The binder covers a patch of YkhA, a putative acyl-CoA thioester hydrolase from Bacillales, made up of several strands, neighbouring loop residues and a helix near the C-terminus. The surface mixes nonpolar side chains with charged and polar ones. The binder is a nanobody of 122 residues, numbered sequentially along the chain, as is the target. All structures here are models, and every effect on binding is computed from them rather than measured.

Target sequence: MSLTPKKPAESQVEMADIILPAQTNALGTIFGGEVMSYVDRIASIAASRHSGQSVVTASFDSLDFLSPIRLGEVILLRAVVTWTGRTSMEIMVTIEAENSRTGERRVTGVSFLTFVAVDHAGRPVEVPPLEPETDAEKYQFELAKDRAAHRKQRREKFVY

Starting nanobody: QVQLVESGGGLVQAGGSLRLSCAASGSTFSHLDVGWYRQAPGKQRELVAVIDFFGHTRYADSVEGRSTISSDNAKNTVYLQLSSLKPEDTAVYYCNALDYGFTADWPGGLYWGQGTQVTVSS

In silico complex, binder last:
Amino acid sequence: MSLTPKKPAESQVEMADIILPAQTNALGTIFGGEVMSYVDRIASIAASRHSGQSVVTASFDSLDFLSPIRLGEVILLRAVVTWTGRTSMEIMVTIEAENSRTGERRVTGVSFLTFVAVDHAGRPVEVPPLEPETDAEKYQFELAKDRAAHRKQRREKFVY
Amino acid sequence: QVQLVESGGGLVQAGGSLRLSCAASGSTFSHLDVGWYRQAPGKQRELVAVIDFFGHTRYADSVEGRSTISSDNAKNTVYLQLSSLKPEDTAVYYCNALDYGFTADWPGGLYWGQGTQVTVSS
């Protein structure tokens, strides 16, 4: 019996946090590793919700920063599944910074990650197919197919 | 909320060139993925070129080598340069934008322009 497809909205995740001094460099901007930690954790939650399984990070496919996030700002993250293979899921994470006094927001980064669903023995297990619903989700799904094909081509170059 | 206006279309002879423009209001291209699409009468809309907000570009096979997509953030405009035009390039050309902001639409708002006609005579 095939797994019932899931819509992106069924597994999407949001989080917010305030940037504290311990997370920043001497200029008061957040360290990139702190951002990566936020991104990996929220993405793993979205992947777990989609698959109903434990998940492992297979790759950090990209993380692009547009601007720094500063001490006292709010970091906002949203994670959504953009593509599924048989046992794998691509997660897109968008990152915004919010000025805590004015509420003004700006996009500061976008990241793509690949997760694999696993059983208790660490073996890959199948995930539900993604069923994009809105025009934006369908558009992102088509872009994600190209990203997935590129990842597969890159892996084949390194395996003999 | 994001409005896109295409311009630069018109009639051109085969072998000629055109530069199409997509101007945005309501947001800046610094956080938009922008694509150019075209639709000939009775055909499905097809991709021509995409530029993501980091500047990475991708082209459809049908225009590879004869097109360049670029952005000018100061003018809030994305351009599509088409050269060596052929009669089969005749179509309405649309730009679109995918906005990654959190405010109204998730995982981003998809917006389309009204289109600009390109006609290539033989």

The starting nanobody is the first running best. Every mutation is in the binder.

## Design 1

Our model suggests that Phe54Asp with Phe102Ile severely hinders recognition of the target. In CDR2, Phe54 rests on target Asp64 and Leu66, while in CDR3, Phe102 lies across target Leu76, Leu77, Arg78, Thr94 and Glu96. The variant cannot be placed reliably, so its contacts are unknown. An acid beside target Asp64 could be repelled, but the two mutations cannot be separated. Neither is kept.

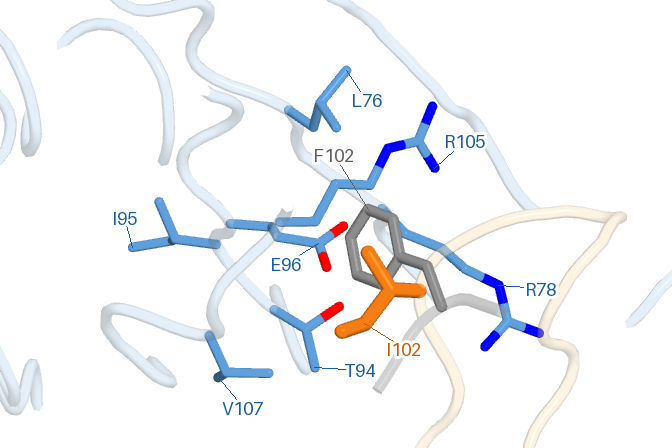
Phe102Ile near target Leu76, Arg78, Thr94 and Glu96, with the old side chain gray, the new one orange and target residues blue. Throughout, dashed lines are the polar contacts of just the one model drawn; only those that persist from model to model count as bonds in the text.

## Design 2

As a result of His56Arg, Phe102Leu and Ala104Gly, predicted affinity is gained. His56 in CDR2 has no lasting contact, whereas arginine forms a salt bridge with target Asp64. Leu102 keeps most of the phenylalanine's contacts and its backbone hydrogen bond to target Glu96, and adds another to target Arg78. Gly104 only grazes that arginine. A smaller side chain may let CDR3 settle closer to the strands, though the credit is shared. All three carry forward.

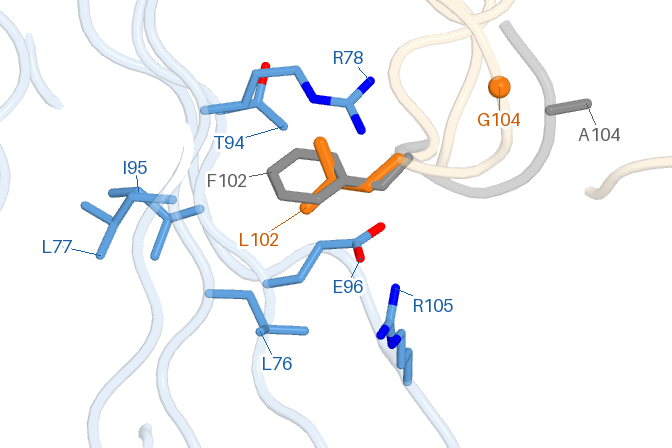
Phe102Leu and Ala104Gly near target Leu76, Arg78, Thr94 and Glu96.

## Design 3

Phe54Asn with Gly104Ser versus the running best: a large advantage in predicted binding to the running best. The Phe54 ring covers target Asp64, Leu66, Gly109 and Val110, and Gly104 sits at the edge of target Arg78. Again, no dependable complex emerges. Asparagine is neutral, so lost nonpolar surface could explain both replacements of Phe54, although serine may also constrain CDR3. Both mutations are dropped.

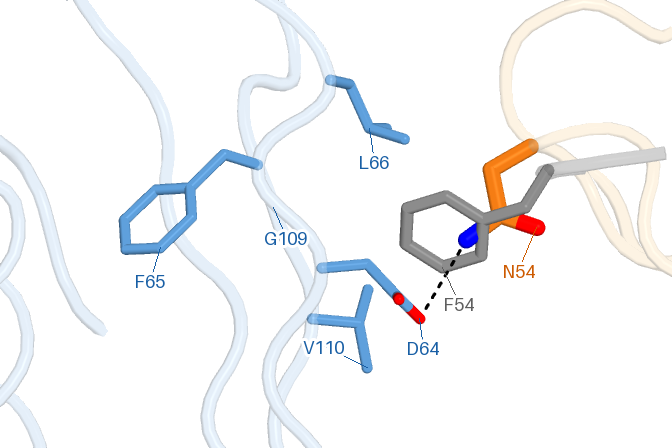
Phe54Asn near target Asp64, Leu66, Gly109 and Val110.

## Design 4

In the modelled complex, the variant with Phe29Ile, Gly101Ser and Trp106Arg binds less favorably than the running best. Trp106 in CDR3 spreads over target Arg78, Ala79, Val80, Met92 and Thr94, and arginine holds none of these. Leu102 picks up target Leu77 but loses its backbone bond to target Arg78. Position 29 stays off the interface and 101 remains marginal, making the missing indole the likeliest cause. Nothing is retained.

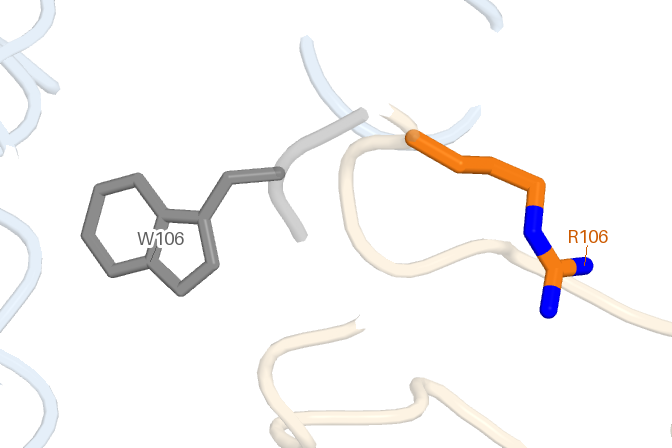
Trp106Arg, with the old binder laid onto the new pose and no target residue close enough to draw.

## Design 5

Leu98Phe and Thr103Ala, both in CDR3, are predicted to make the binder stickier toward the target. Leu98 touches target Ala136 and Tyr139, while phenylalanine lies against target Tyr139 and Gln140. An aromatic ring plausibly fits this face of the helix better. Position 103 has no persistent contact either way, though an indirect effect is possible. Both join the running best.

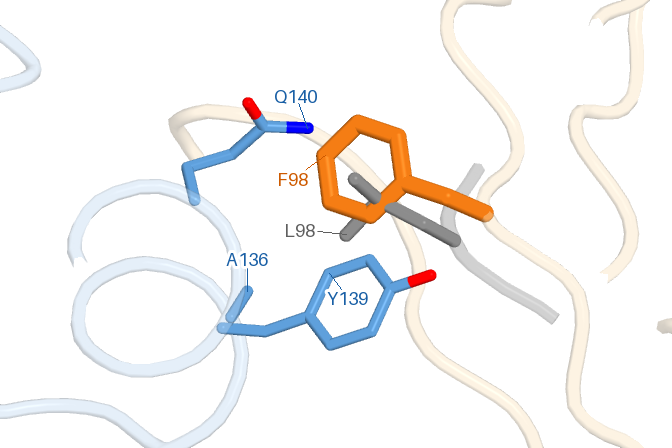
Leu98Phe beside target Ala136, Tyr139 and Gln140.

## Design 6

Our model suggests that Asp52Leu with Gly101Ser enhances recognition. Leucine brings position 52 of CDR2 into light contact with target Leu143, a nonpolar neighbour that aspartate does not engage. Ser101, like glycine, only brushes target Glu96 and Val107. Meanwhile, Asp33 in CDR1 takes over a hydrogen bond and packing with target Tyr139 from framework Tyr37, and binder Asn96 stops packing there. This rearrangement may contribute to the gain. Both mutations stay.

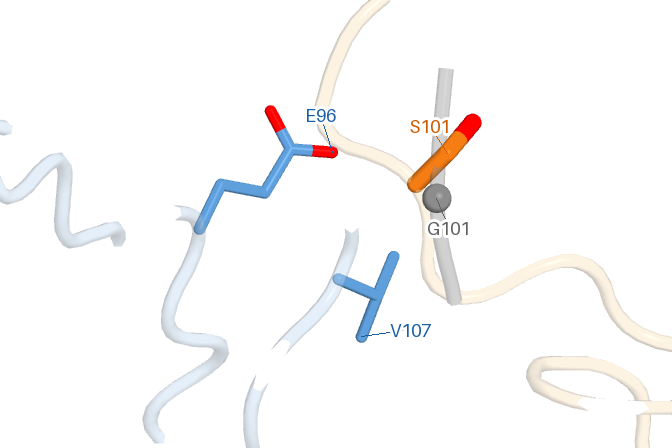
Gly101Ser beside target Glu96 and Val107.

## Design 7

With His31Lys and Gly108Gln, much predicted affinity is lost. His31 in CDR1 leans on target Val107, and lysine does not. Gly108 in CDR3 grazes target Ala136, and glutamine extends that faint contact to target Thr134, which binder Pro107 now also meets. These small changes do not explain so large a drop. The running best stands.

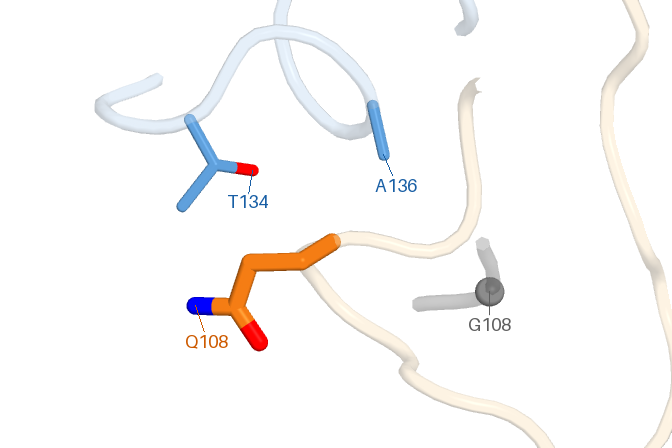
Gly108Gln near target Thr134 and Ala136, with the old binder laid onto the new pose.

## Design 8

Asp33Glu with Asp105Thr versus the running best: predicted binding strongly favors the running best. Asp33 both hydrogen-bonds to and packs against target Tyr139. Glutamate merely skims target Tyr139, Gln140 and Leu143, and the hydrogen bond reverts to binder Tyr37. The charge is unchanged, so the extra methylene may misplace the carboxylate. Position 105 makes no regular contact before or after, but could affect the shape of CDR3. Neither mutation is kept.

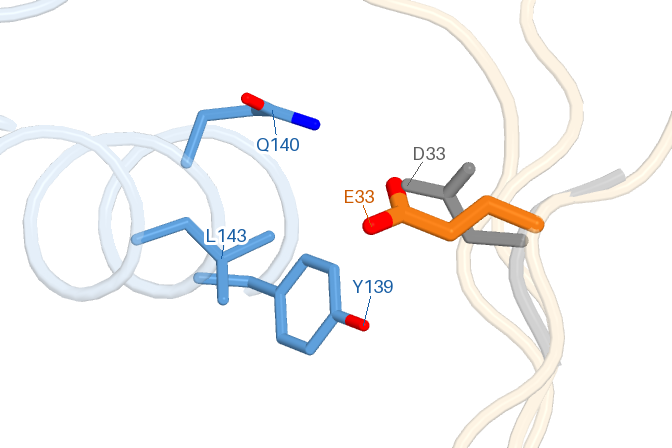
Asp33Glu beside target Tyr139, Gln140 and Leu143.

## Design 9

The variant with Val50Pro, Phe53Leu and Leu102Ile is modelled to bind less favorably than the running best. Proline loses valine's slight contact with target Tyr139, and Leu53 gives up the ring's packing on target Leu66 and Val110, only brushing target Asp64. Ile102 preserves leucine's contacts and adds target Leu77. Binder Ile51 and Phe54 gain packing, but Asp33 lets go of target Tyr139 and Arg58 stops packing on target Asp146. Proline may distort the strand leading into CDR2. All three are discarded.

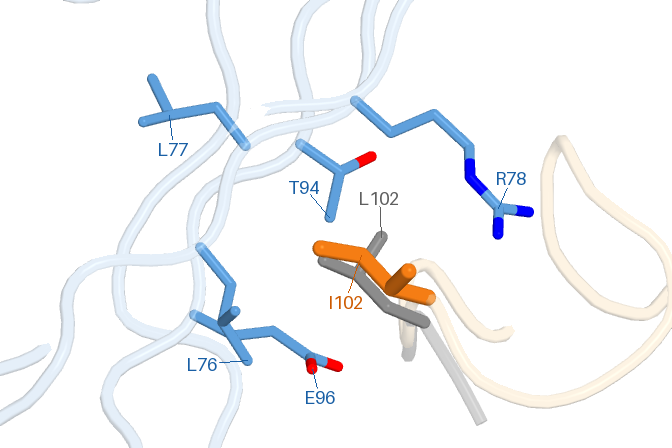
Leu102Ile among target Leu76, Leu77, Arg78, Thr94 and Glu96.

## Design 10

Phe29Ile with Gly108Gln leaves the binder about as sticky as before, by prediction. Position 29 in CDR1 remains out of contact, and Gln108 again skims target Thr134 and Ala136. Binder Trp106 trades target Gln12 for Ala136 and Glu137, Pro107 gains a backbone bond to target Thr134, and Arg58 loses packing on target Asp146. These shifts may cancel. Gln108 seems tolerable here, which points toward His31Lys or the pairing in design 7. Neither mutation is adopted.

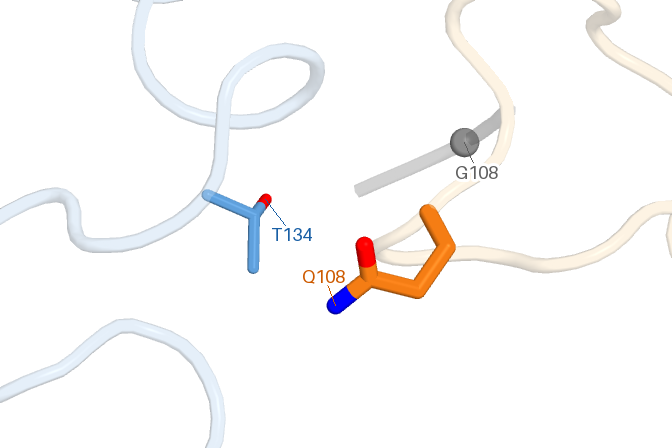
Gly108Gln near target Thr134, with the old binder laid onto the new pose.

## Design 11

Our model suggests that Phe54Arg with Arg58Tyr hinders recognition. Arg54 keeps the packing on target Asp64 and adds a salt bridge to it. Tyr58 still rests on target Asp146 but cannot form arginine's salt bridge. The two CDR2 charge pairs may not be interchangeable, or the ring at 54 may be missed once more. The running best is unchanged.

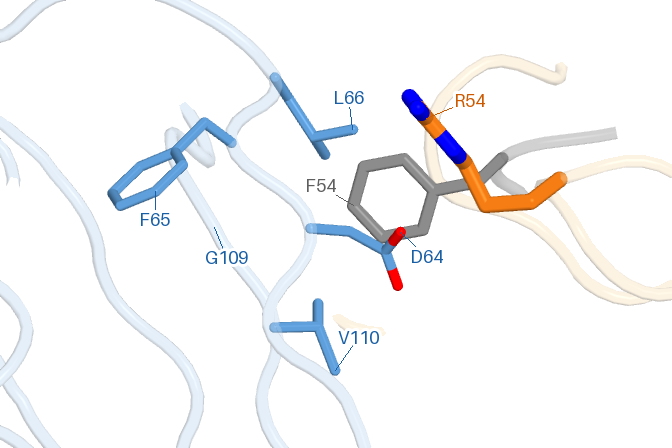
Phe54Arg beside target Asp64, Leu66 and Val110.

## Design 12

As a result of Phe29Ile and Phe53Leu, computed affinity rises. Ile29 has no stable contact, Leu53 only grazes target Leu66 and Val110 where phenylalanine packs, and binder His31 leaves target Val107. The contacts do not account for the improvement. It does suggest that Leu53 is not in itself the problem in design 9. Both mutations carry forward.

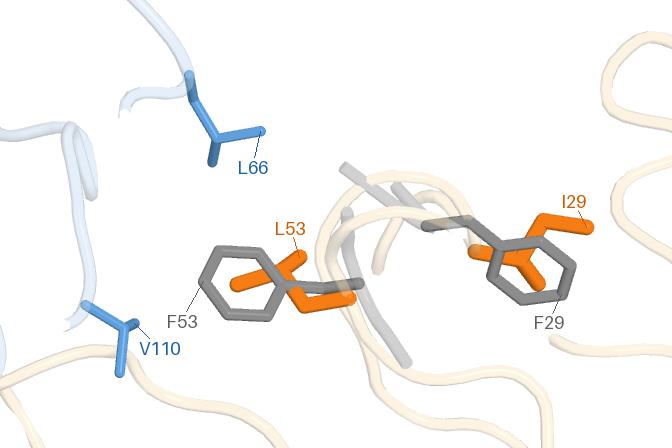
Phe53Leu and Phe29Ile, with target Leu66 and Val110.

## Design 13

Asp33Asn with Leu102Phe versus the running best: predicted advantage to the running best. Asparagine loses both of aspartate's interactions with target Tyr139, perhaps because an amide accepts the phenol's hydrogen bond less well. Phe102 adds target Leu77, but the backbone bonds from binder positions 102 and 104 to target Arg78 disappear, as does Arg58's packing on target Asp146. This mirrors design 2 and suggests that the ring holds CDR3 away from the strand. Neither mutation survives.

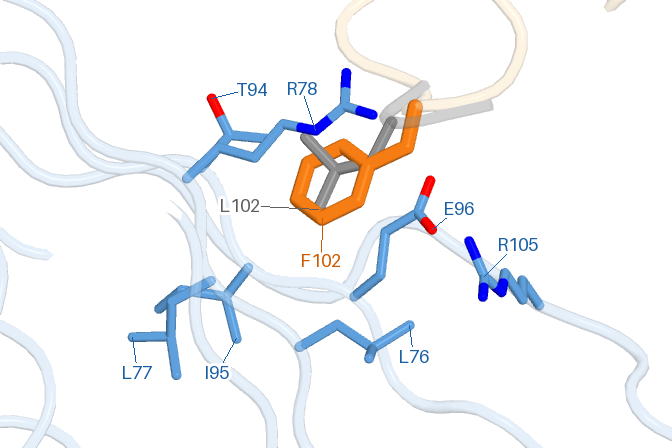
Leu102Phe among target Leu76, Leu77, Arg78, Thr94 and Glu96.

## Design 14

In the modelled complex, the Leu52Gln and Tyr100Trp variant binds far less favorably than the running best. Leu52 by now packs against target Leu143, a contact that polar glutamine abandons. Tyr100 in CDR3 lies on target Met92 and Val110 and hydrogen-bonds to target Gln140. Tryptophan keeps the packing and adds target Val107, but loses the hydrogen bond. Binder His31 regains a contact, while Asp33, Arg58 and Trp106 each shed some packing. Either mutation could be responsible, and both are dropped.

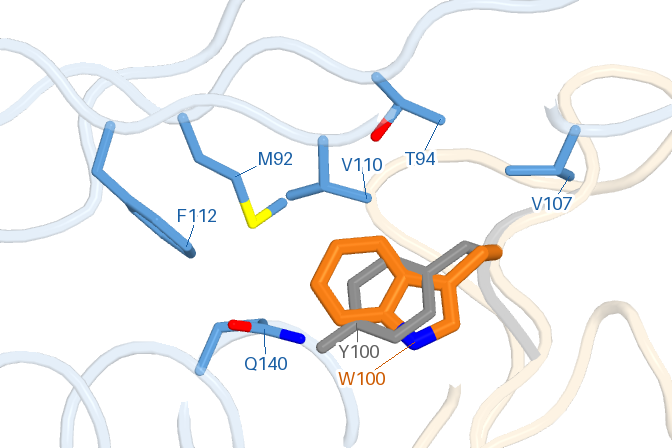
Tyr100Trp near target Met92, Val107, Val110 and Gln140.

## Design 15

Phe98Met with Gly108Gln is predicted to make the binder much less sticky. Phe98 spans target Ala136, Tyr139 and Gln140, whereas methionine misses Gln140. Gln108 again brushes target Thr134 and Ala136. Binder Trp106 moves from target Val13 and Glu14 toward Met92 and Gln140, and Tyr100 loses target Val110. Given the tie in design 10 and the gain in design 5, losing the ring at 98 is the likelier cause. Neither mutation is kept.

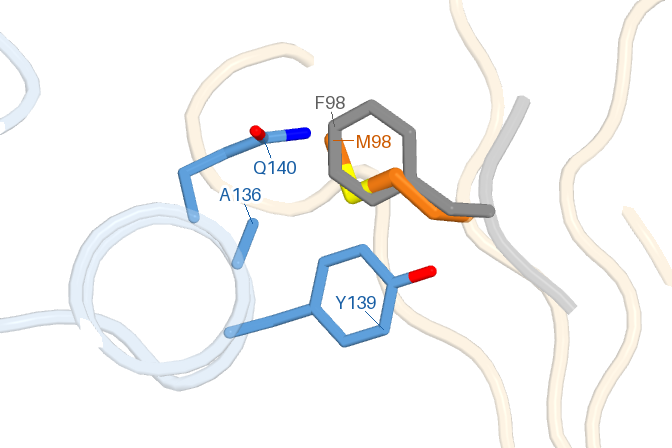
Phe98Met beside target Ala136, Tyr139 and Gln140.

## The overall best

Design 12 is the overall best, with a confidently modelled interface and far better predicted binding than the start. It carries Phe29Ile, Asp52Leu, Phe53Leu, His56Arg, Leu98Phe, Gly101Ser, Phe102Leu, Thr103Ala and Ala104Gly. The Arg56 salt bridge of design 2 is not among its final contacts.

Final sequence: QVQLVESGGGLVQAGGSLRLSCAASGSTISHLDVGWYRQAPGKQRELVAVILLFGRTRYADSVEGRSTISSDNAKNTVYLQLSSLKPEDTAVYYCNAFDYSLAGDWPGGLYWGQGTQVTVSS

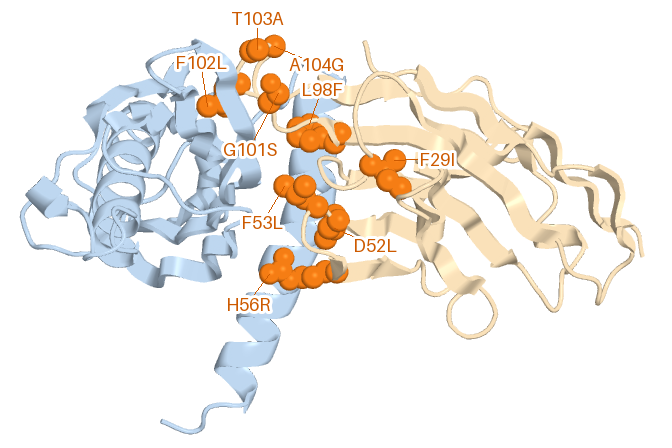
The final complex, with the target pale blue, the binder pale orange and side chains that differ from the start as orange spheres.

## What this target wants

Mutations always come in groups here, so preferences at single positions are inferences. Along the target helix, the predictions favor binder Asp33 hydrogen-bonded to Tyr139, an aromatic Phe98 over Ala136, Tyr139 and Gln140, a nonpolar Leu52 against Leu143, and a positive Arg58 opposite Asp146. Binder Pro107 and Leu110, never varied, cover the start of that helix.

On the strands, they favor a compact aliphatic residue at binder position 102 and glycine at 104, whose backbones together bond to target Arg78 and Glu96. Three binder aromatics complete the interface: Phe54 over target Asp64, Leu66 and Val110, Trp106 across target Gln12 to Glu14, Arg78 and Val80, and Tyr100 on target Met92 and Val110 with a hydrogen bond to Gln140.

The predictions disfavor designs with polar or charged replacements at binder positions 52, 54 or 106, a longer or neutral residue at 33, or a lost charge at 58. The same holds for Lys31, Pro50, Met98 and Trp100 in the combinations tried.